# Side-chain swaps in a minibinder designed against ribulose-phosphate 3-epimerase

The target is a eukaryotic ribulose-phosphate 3-epimerase.

Target sequence: MSSATAAKRKHDDASSSSSPSAIISPSLLSCDLSALARDASEMIDLGADWLHMDIMDGHFVPNISFGPPVIASLRKANKEAYLDCHLMVSDPMKWVGPMSKAGASLFTFHIESDMPADGGVDALIASIRESGMNVGVSIKPKTPVSDIAPLLDKVDLVLIMTVEPGFSGQKFMGDCMPKVKEVRDLAPGMDVQVDGGLSPATVDAATEAGANVIVAASAIFGSDDRGGVIQKLRESAERHFPGKAKQ

Starting binder sequence: RRGERRRERRALLARLRRFIAEHPDEGGDNLPFTALQLRRMAYPFRRGNRAKVREMMAIMRRENRAEAAAQ

Backbone model:
Amino acid sequence: MSSATAAKRKHDDASSSSSPSAIISPSLLSCDLSALARDASEMIDLGADWLHMDIMDGHFVPNISFGPPVIASLRKANKEAYLDCHLMVSDPMKWVGPMSKAGASLFTFHIESDMPADGGVDALIASIRESGMNVGVSIKPKTPVSDIAPLLDKVDLVLIMTVEPGFSGQKFMGDCMPKVKEVRDLAPGMDVQVDGGLSPATVDAATEAGANVIVAASAIFGSDDRGGVIQKLRESAERHFPGKAKQ
Amino acid sequence: RRGERRRERRALLARLRRFIAEHPDEGGDNLPFTALQLRRMAYPFRRGNRAKVREMMAIMRRENRAEAAAQ
């Protein structure tokens, strides 16, 4: 394939260190929400890379969590954090502006949500980028990778849910691992995130399948040794994604 | 260790600022990027995706000019 050789040369010229790296993103949904800024700071101090912020609107999922005012308050308390925002909302276009002004770093929308009538998912992605945020796309456990395959060259991150969104206490769904592998095979340099039931006991299944961005909630906040849990998750992810970003 | 990760983040931002200086706003006023804008660019920059960072710089420069004109 002569065109594949030409594309490889251009890709190498643009970036020689674009391989995915291990990223640990604690979900603050399971923290003490009455002390959110304190718990967020502790996660960073214990070595987390990102802070996973779950936005639920009561329509896409049967739960309401927190939205732009909470994100803005957290941003005011922590100027440096990478706010990994997961939008479980029925109309993601409605929230692009408010989330950008609140200080979100990454806006991850669900492919199963309502796309803009004018321009569809491409208009949504363009709006997120024009607001200065990074773009992610997520699928629920039963949604096939084929529904997002056309977007893999348009987004910065793919989130594979390993539980149904909006429901607490669910166990990690190992049956989602073929989708993780499929995204990794289709897009070797993609950041592939997993969320739902991640712990030291389940993380190896995900990292072996190709996930490099690990969201964990109750495994961290329910532990007497939160730093130890974060380190175990990182060790699993770094075994498969050691990264060379520090060069 | 906490101190090591904080130093790594500072070093990354310093490298990003040097990259920005190497790609000035052509014919523009080179309005500074906000801390939030730098945070948003830092991730793709760490990944080595310089084309993406330049695209984000262009978008954010347009935003900054629009905000300055509204002041």
């Amino acid at each position: 394939m002569s065109s594949a050789t030409a594309a490889k040369r251009k890709h190498d010229d643009a970036s020689s260190s674009s391989s995915p790296s291990a990223i640990i993103s604690p979900s603050l949904l399971s923290c003490d929400l009455s002390a959110l800024a304190r718990d967020a700071s502790e996660m960073i101090d214990l070595g987390a890379d990102w802070l996973h912020m779950d936005i639920m609107d009561g329509h896409f999922v049967p739960n309401i969590s927190f939205g732009p005012p909470v994100i803005a308050s957290l941003r005011k308390a922590n100027k440096e954090a990478y706010l990994d925002c997961h939008l479980m909302v029925s109309d993601p276009m409605k929230w692009v502006g408010p989330m950008s002004k609140a200080g979100a770093s990454l806006f991850t929308f669900h492919i199963e949500s309502d796309m803009p009538a004018d321009g569809g998912v491409d208009a949504l992605i363009a709006s997120i980028r024009e607001s200065g945020m990074n773009v992610g796309v997520s699928i629920k456990p039963k949604t096939p990778v084929s529904d997002i395959a056309p977007l893999l060259d348009k987004v910065d991150l793919v989130l594979i849910m390993t539980v149904e969104p909006g429901f607490s206490g669910q166990k990690f769904m190992g049956d989602c691992m073929p989708k993780v592998k499929e995204v990794r095979d289709l897009a070797p340099g993609m950041d592939v995130q997993v969320d739902g039931g991640l712990s030291p006991a389940t993380v190896d299944a995900a990292t072996e399948a190709g996930a490099n961005v690990i969201v964990a909630a109750s495994a961290i906040f329910g532990s007497d040794d939160r730093g130890g849990v974060i380190q175990k998750l990182r060790e699993s992810a770094e075994r498969h994604f050691p990264g060379k970003a520090k060069q | 260790r906490r101190g090591e990760r904080r130093r790594e983040r500072r070093a990354l931002l310093a490298r990003l600022r040097r990259f920005i200086a190497e790609h000035p706003d052509e014919g523009g006023d080179n309005l500074p990027f906000t801390a939030l804008q730098l945070r948003r660019m830092a991730y793709p920059f760490r990944r080595g995706n310089r084309a993406k960072v330049r695209e984000m710089m262009a978008i954010m420069r347009r935003e900054n000019r629009a905000e300055a004109a509204a002041q």

All structures and binding changes described here are computed predictions, not laboratory measurements.

## 1. Position 35

The first variant swaps A to P at position 35, in binder helix 2, where alanine has no steady target contact. If we introduce this swap, we see looser predicted binding. The variant cannot be placed confidently on the target, so contacts do not explain the loss.

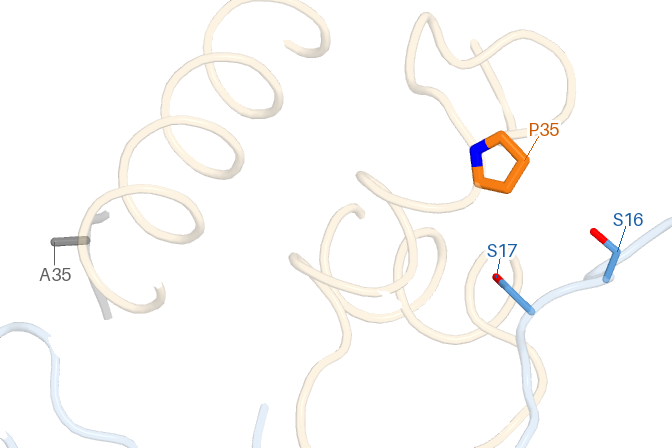
A to P at position 35, overlaid on the earlier pose, with the old side chain in gray, the new in orange and target S16 and S17 in blue. Dashes in these pictures mark polar contacts in a single prediction; some don't hold up in repeat predictions, and the text doesn't count them.

## 2. Position 56

The swap is M to S at position 56, in helix 3, where methionine grazes target G132 and N134. The binder bearing serine is predicted to underperform the incumbent. Its docking is uncertain; methionine may supply nonpolar bulk or helix stability that serine lacks.

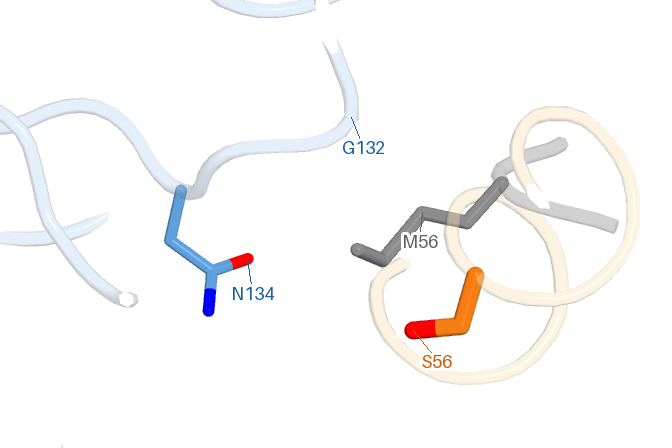
M to S at position 56, overlaid on the earlier pose, with target G132 and N134.

## 3. Positions 2, 39 and 59

This variant combines R to K at position 2, R to N at position 39 and I to Q at position 59. The original residues rest against target D45, E80 and E130, respectively, and R39 also hydrogen-bonds to the E80 backbone. Versus the incumbent, the combination is predicted to bind worse. No reliable arrangement emerges, and no single swap can be blamed.

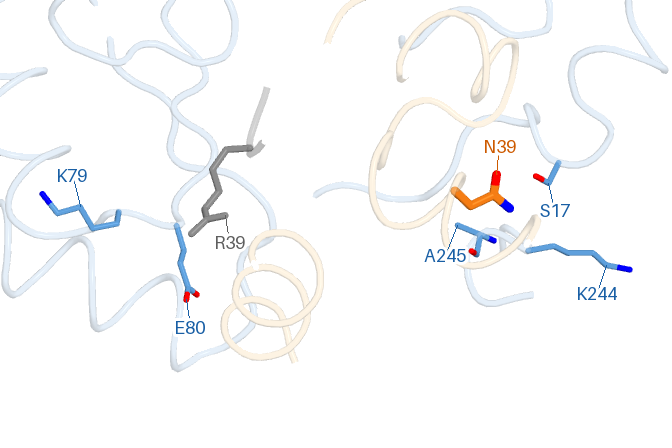
R to N at position 39, overlaid on the earlier pose, with target residues including K79 and E80.

## 4. Positions 39, 50 and 52

The swaps are R to T at position 39, R to T at position 50 and K to R at position 52. Binder R39 bonds to the target E80 backbone, R50 has no steady partner, and K52 forms a salt bridge with target D156. Think of the set as a downgrade to predicted binding. Its placement is unresolved, and the result does not judge any swap individually.

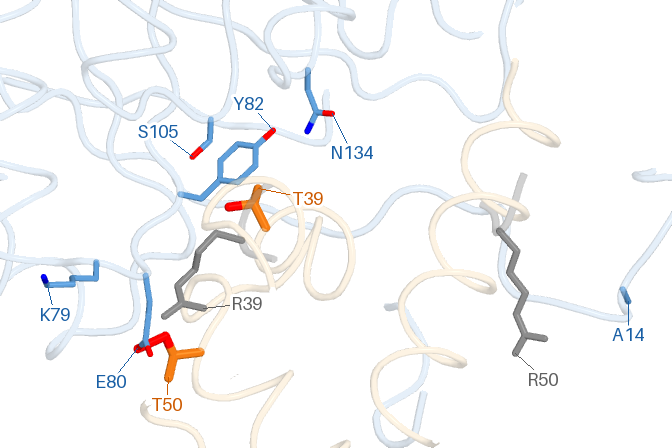
R to T at positions 39 and 50, with target residues including A14, E80 and Y82.

## 5. Position 62

The swap is R to M at position 62, in helix 3, where arginine forms a salt bridge with target E130. If we introduce methionine, modelled binding loosens. No dependable complex results, plausibly because a neutral side chain cannot replace the charge pair.

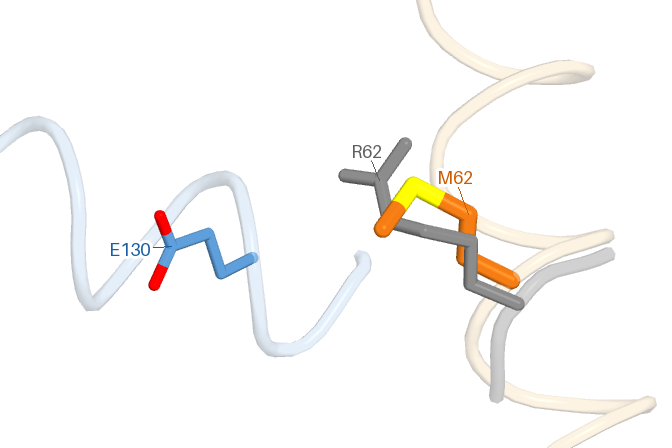
R to M at position 62, with target E130.

## 6. Position 40

This variant swaps R to Q at position 40, in helix 2. The arginine hydrogen-bonds to the backbone of target S100 and A104 and lies against M133, while its own backbone bonds to N134. The binder bearing glutamine is expected to underperform the incumbent. Its docking is uncertain, but the shorter, neutral side chain probably cannot reproduce arginine's bonds to backbone carbonyls.

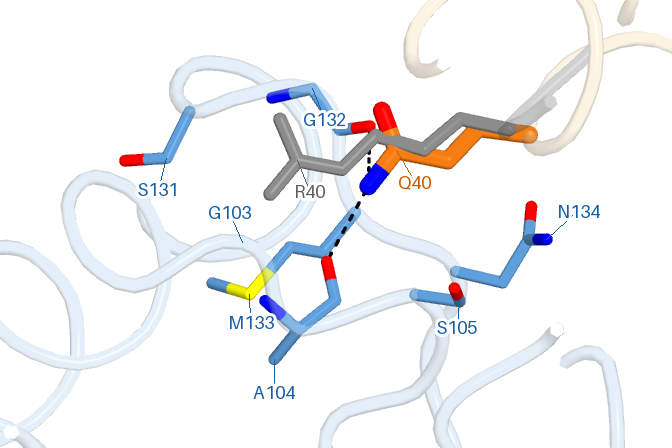
R to Q at position 40, with target residues including A104, M133 and N134.

## 7. Position 52

Here K to R at position 52 is made alone. The lysine, in helix 3, pairs with target D156 and sits near the like-charged target R129. Versus the incumbent, the variant is predicted to bind far better, and the swap is carried forward.

R52 gives up the salt bridge, lies along target R129 and hydrogen-bonds to the backbone of R129 and M133. Binder R39 also gains contact with target Y82. Arginine's flat guanidinium group can donate hydrogen bonds in several directions, which may outweigh the nearby positive charge.

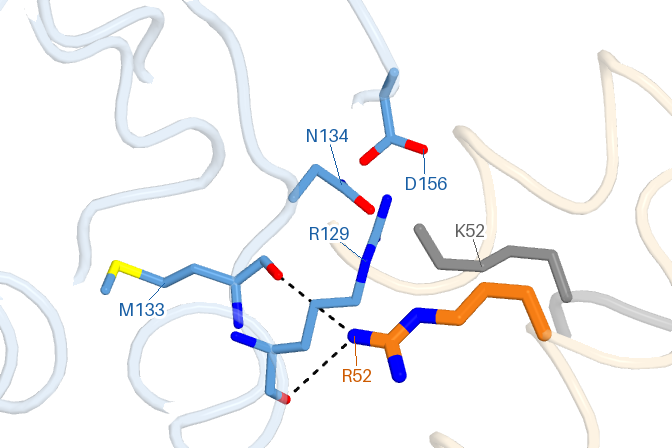
K to R at position 52, with target R129, M133, N134 and D156.

## 8. Position 60

The swap is M to H at position 60, in helix 3, where methionine now only brushes target G132. Think of it as a large downgrade to predicted binding. The binder has no well-defined placement. So light a contact hardly explains the loss, although a rigid, polar ring may fit less readily than a flexible chain.

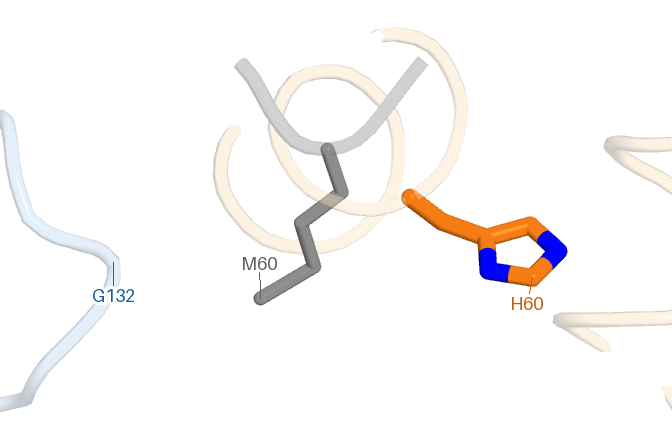
M to H at position 60, overlaid on the earlier pose, with target G132.

## 9. Position 35

A to P at position 35 is now made in the R52 incumbent, whose alanine touches target K79. If we introduce proline here, we see much looser predicted binding. No trustworthy arrangement is obtained. Proline constrains the backbone, which this particular sequence may accommodate poorly.

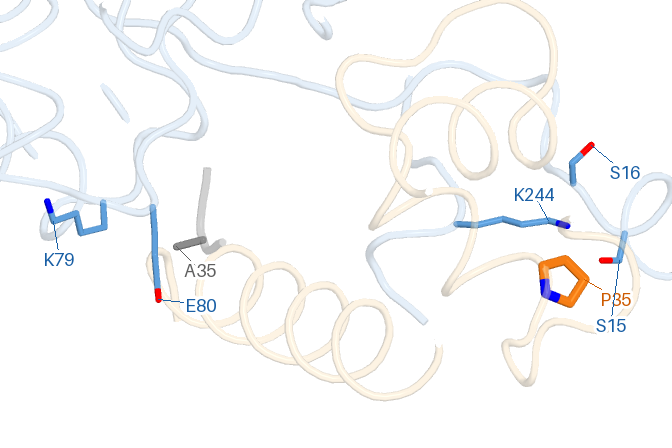
A to P at position 35, overlaid on the earlier pose, with target residues including K79 and E80.

## 10. Positions 5, 43 and 50

This variant combines R to Q at position 5, Y to D at position 43 and R to Y at position 50. Binder R5 contacts target G47 and R234, and R50 grazes target D13. Binder Y43 nestles among target W50, Y82, N134, D156 and D191, hydrogen-bonding to D191 and the D156 backbone. The binder bearing all three swaps is predicted to underperform the incumbent.

Q5 keeps its neighbours and Y50 has no steady partner, while D43 retains packing only with target Y82 and brings negative charge near D191. Binder R46 gains a salt bridge to D191, and R2 leaves target D45. Trading an aromatic ring for a repelled carboxylate is the likeliest cause, though it is not isolated.

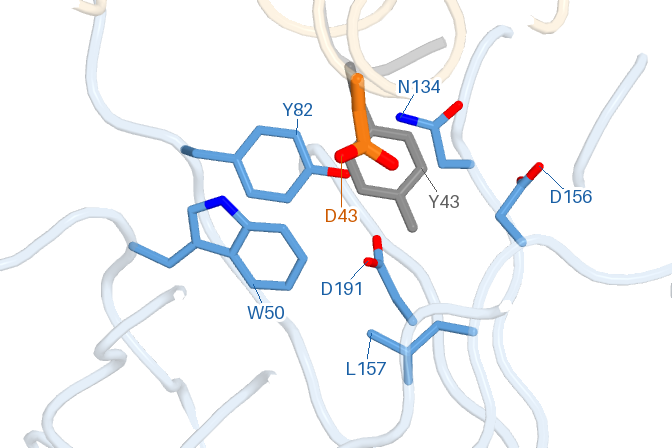
Y to D at position 43, with target residues including W50, Y82, D156 and D191.

## 11. Position 35

The swap is A to R at position 35, where alanine rests against target K79. Versus the incumbent, this variant is computed to bind far worse. Its contacts cannot be assigned reliably, but a long, positive side chain could crowd or repel that lysine.

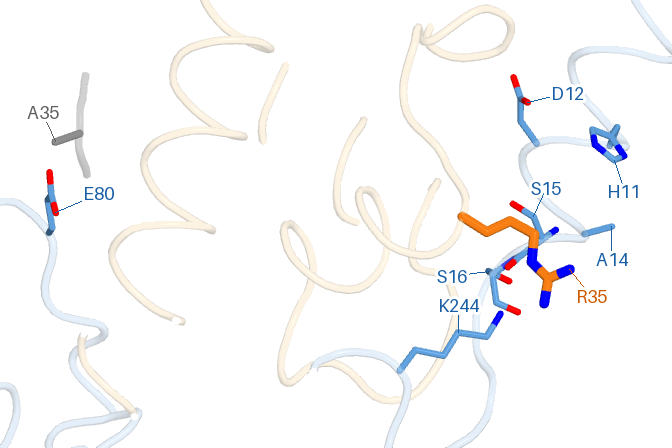
A to R at position 35, overlaid on the earlier pose, with target residues including S16, E80 and K244.

## 12. Position 40

This variant swaps R to W at position 40, where arginine bonds to the backbone of target S100 and A104. Think of tryptophan as a major downgrade to modelled binding. As with glutamine, docking is unresolved, suggesting that neither polarity nor bulk replaces arginine's reach and multiple hydrogen-bond donors.

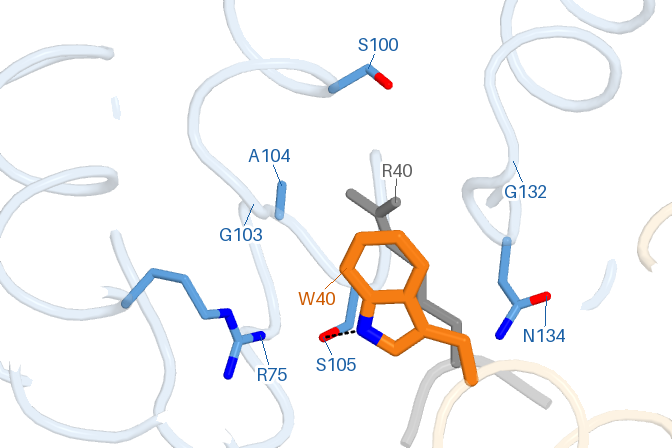
R to W at position 40, with target residues including S100, A104 and N134.

## 13. Position 50

R to Y at position 50 is made alone, in helix 3, where arginine just reaches target D13. If we introduce tyrosine, predicted binding holds steady, and the incumbent stays. Y50 makes no lasting target contact, which suggests that the loss in variant 10 comes from position 5, position 43 or both.

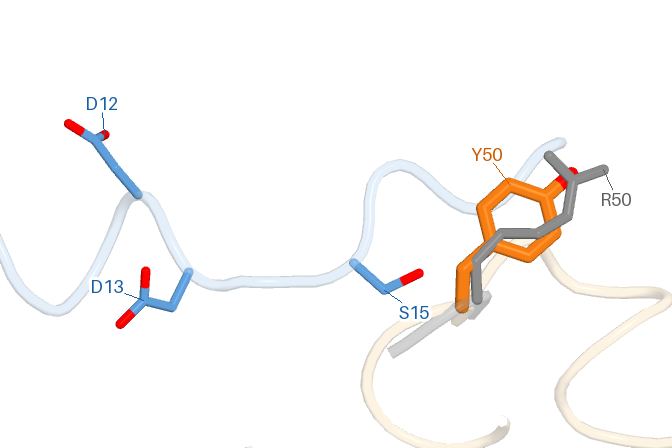
R to Y at position 50, with target D12, D13 and S15.

## 14. Position 39

The swap is R to T at position 39, in helix 2, where arginine contacts target E80 and Y82 and bonds to the E80 backbone. The binder bearing threonine is predicted to outperform the incumbent, and replaces it.

T39 preserves those interactions, although binder R46 loses its hydrogen bond to target S21. The contacts do not readily explain the gain; a compact side chain may simply sacrifice less flexibility on binding. Two swaps from variant 4 have now helped in separate steps, pointing to T50 or the combination as the problem there.

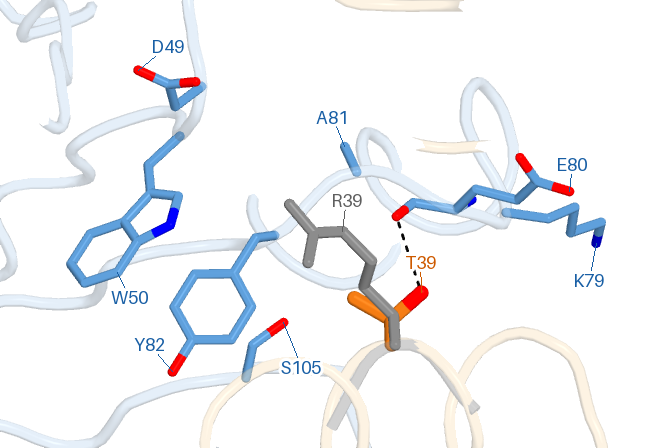
R to T at position 39, with target residues including K79, E80 and Y82.

## 15. Positions 5, 47 and 52

The swaps are R to Y at position 5, R to V at position 47 and R to K at position 52. Binder R5 contacts target G47 and R234 and pairs with E238. Binder R47 pairs with target D191 and bonds to the backbone of S18 and G189, while R52 lies against target R129. Versus the incumbent, the variant is predicted to bind far worse.

The binder shifts: Y5 only skims target I44, V47 grazes target S18 and S21, and K52 returns to target D156. Binder A35 loses target K79, and T39 loses its E80 bond and Y82 contact. Binder Y43 and R46 gain target I23 and D49, respectively. Removing several arginine anchors probably causes the shift, although their shares cannot be separated.

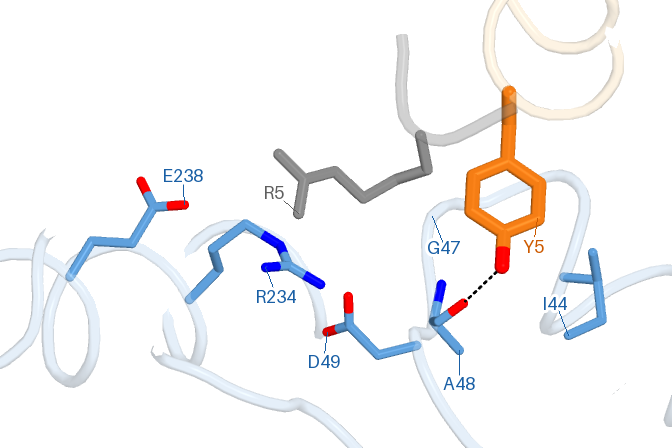
R to Y at position 5, with target residues including I44, G47, R234 and E238.

## 16. Position 35

A to P at position 35 is made in the incumbent carrying T39 and R52, where alanine still touches target K79. Think of this swap as a steep downgrade to expected binding. The binder has no convincing placement, suggesting that T39 does not by itself make proline acceptable.

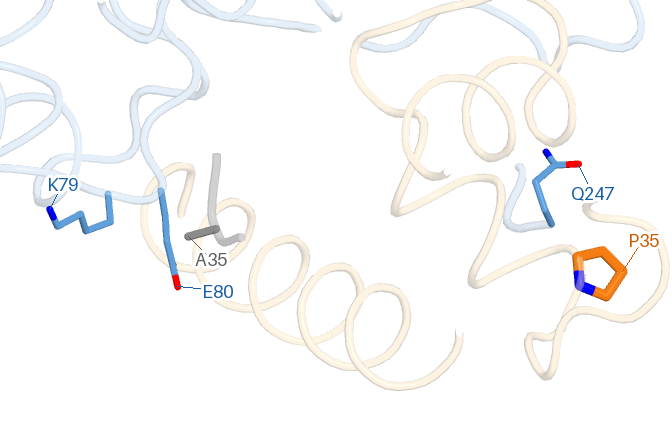
A to P at position 35, overlaid on the earlier pose, with target K79, E80 and Q247.

## 17. Positions 1, 9 and 49

This variant combines R to M at position 1, R to Y at position 9 and N to D at position 49. Terminal R1 brushes target Q231, R9 in helix 1 brushes target E80, and loop residue N49 has no steady partner. If we introduce all three, predicted binding becomes much looser. No reliable contacts are available to explain it. Each swap lowers the binder's net charge, possibly weakening attraction to the site's acidic residues.

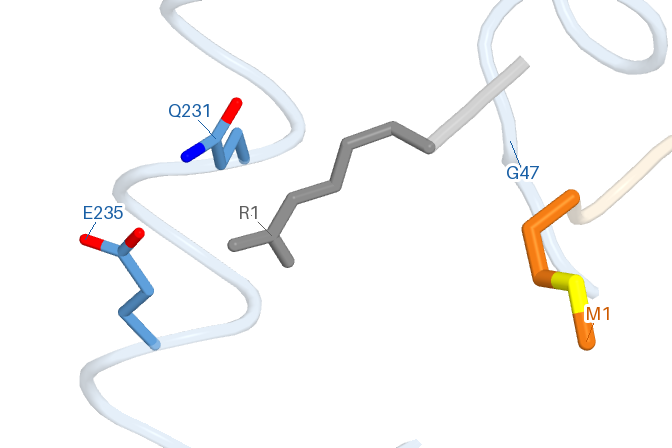
R to M at position 1, overlaid on the earlier pose, with target G47, Q231 and E235.

## 18. Positions 1, 2 and 35

The swaps are R to M at position 1, R to S at position 2 and A to P at position 35. Binder R1 grazes target Q231, R2 now has no steady contact, and A35 touches target K79. The binder bearing these swaps is predicted to outperform the incumbent, and all three are kept.

M1 settles against target Q231, S2 contacts target D45 and hydrogen-bonds to its backbone, and P35 retains target K79. Because proline alone is unfavorable in every background tried, the closer fit of the N terminus probably supplies the gain, though no variant isolates it. The contacts do not show why proline is now tolerated.

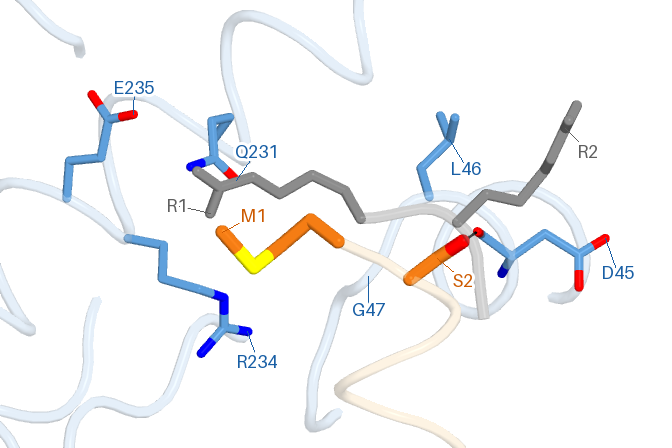
R to S at position 2 and R to M at position 1, with target residues including D45 and Q231.

## What the predictions favor

Variant 18 is the best overall. It carries M1, S2, P35, T39 and R52 and is predicted to bind far better than the start, with a confidently modelled interface.

Final binder sequence: MSGERRRERRALLARLRRFIAEHPDEGGDNLPFTPLQLTRMAYPFRRGNRARVREMMAIMRRENRAEAAAQ

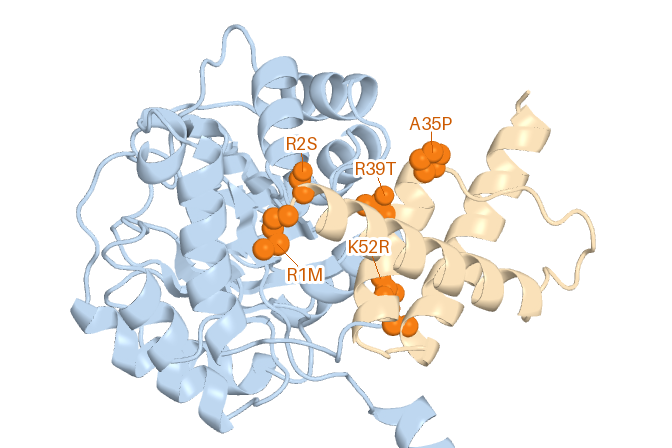
The final complex, with the target in pale blue, the binder in pale orange and side chains that differ from the start as orange spheres.

The predictions favor arginine at binder positions 40 and 52, where it bonds to the target backbone, and at position 62, opposite target E130. Compact threonine is preferred to arginine at position 39. Combined swaps give less direct support for tyrosine at position 43, against target W50, Y82 and D191, and for arginines at positions 5 and 47, paired with target E238 and D191. Methionines are worth keeping at positions 56 and 60 despite their light contacts, whereas position 50 accepts tyrosine.

The predictions disfavor replacing the anchoring arginines, placing arginine at position 35 beside target K79 and, probably, putting an acid at position 43. Proline at position 35 is favored only as part of a set with methionine at position 1 and serine at position 2.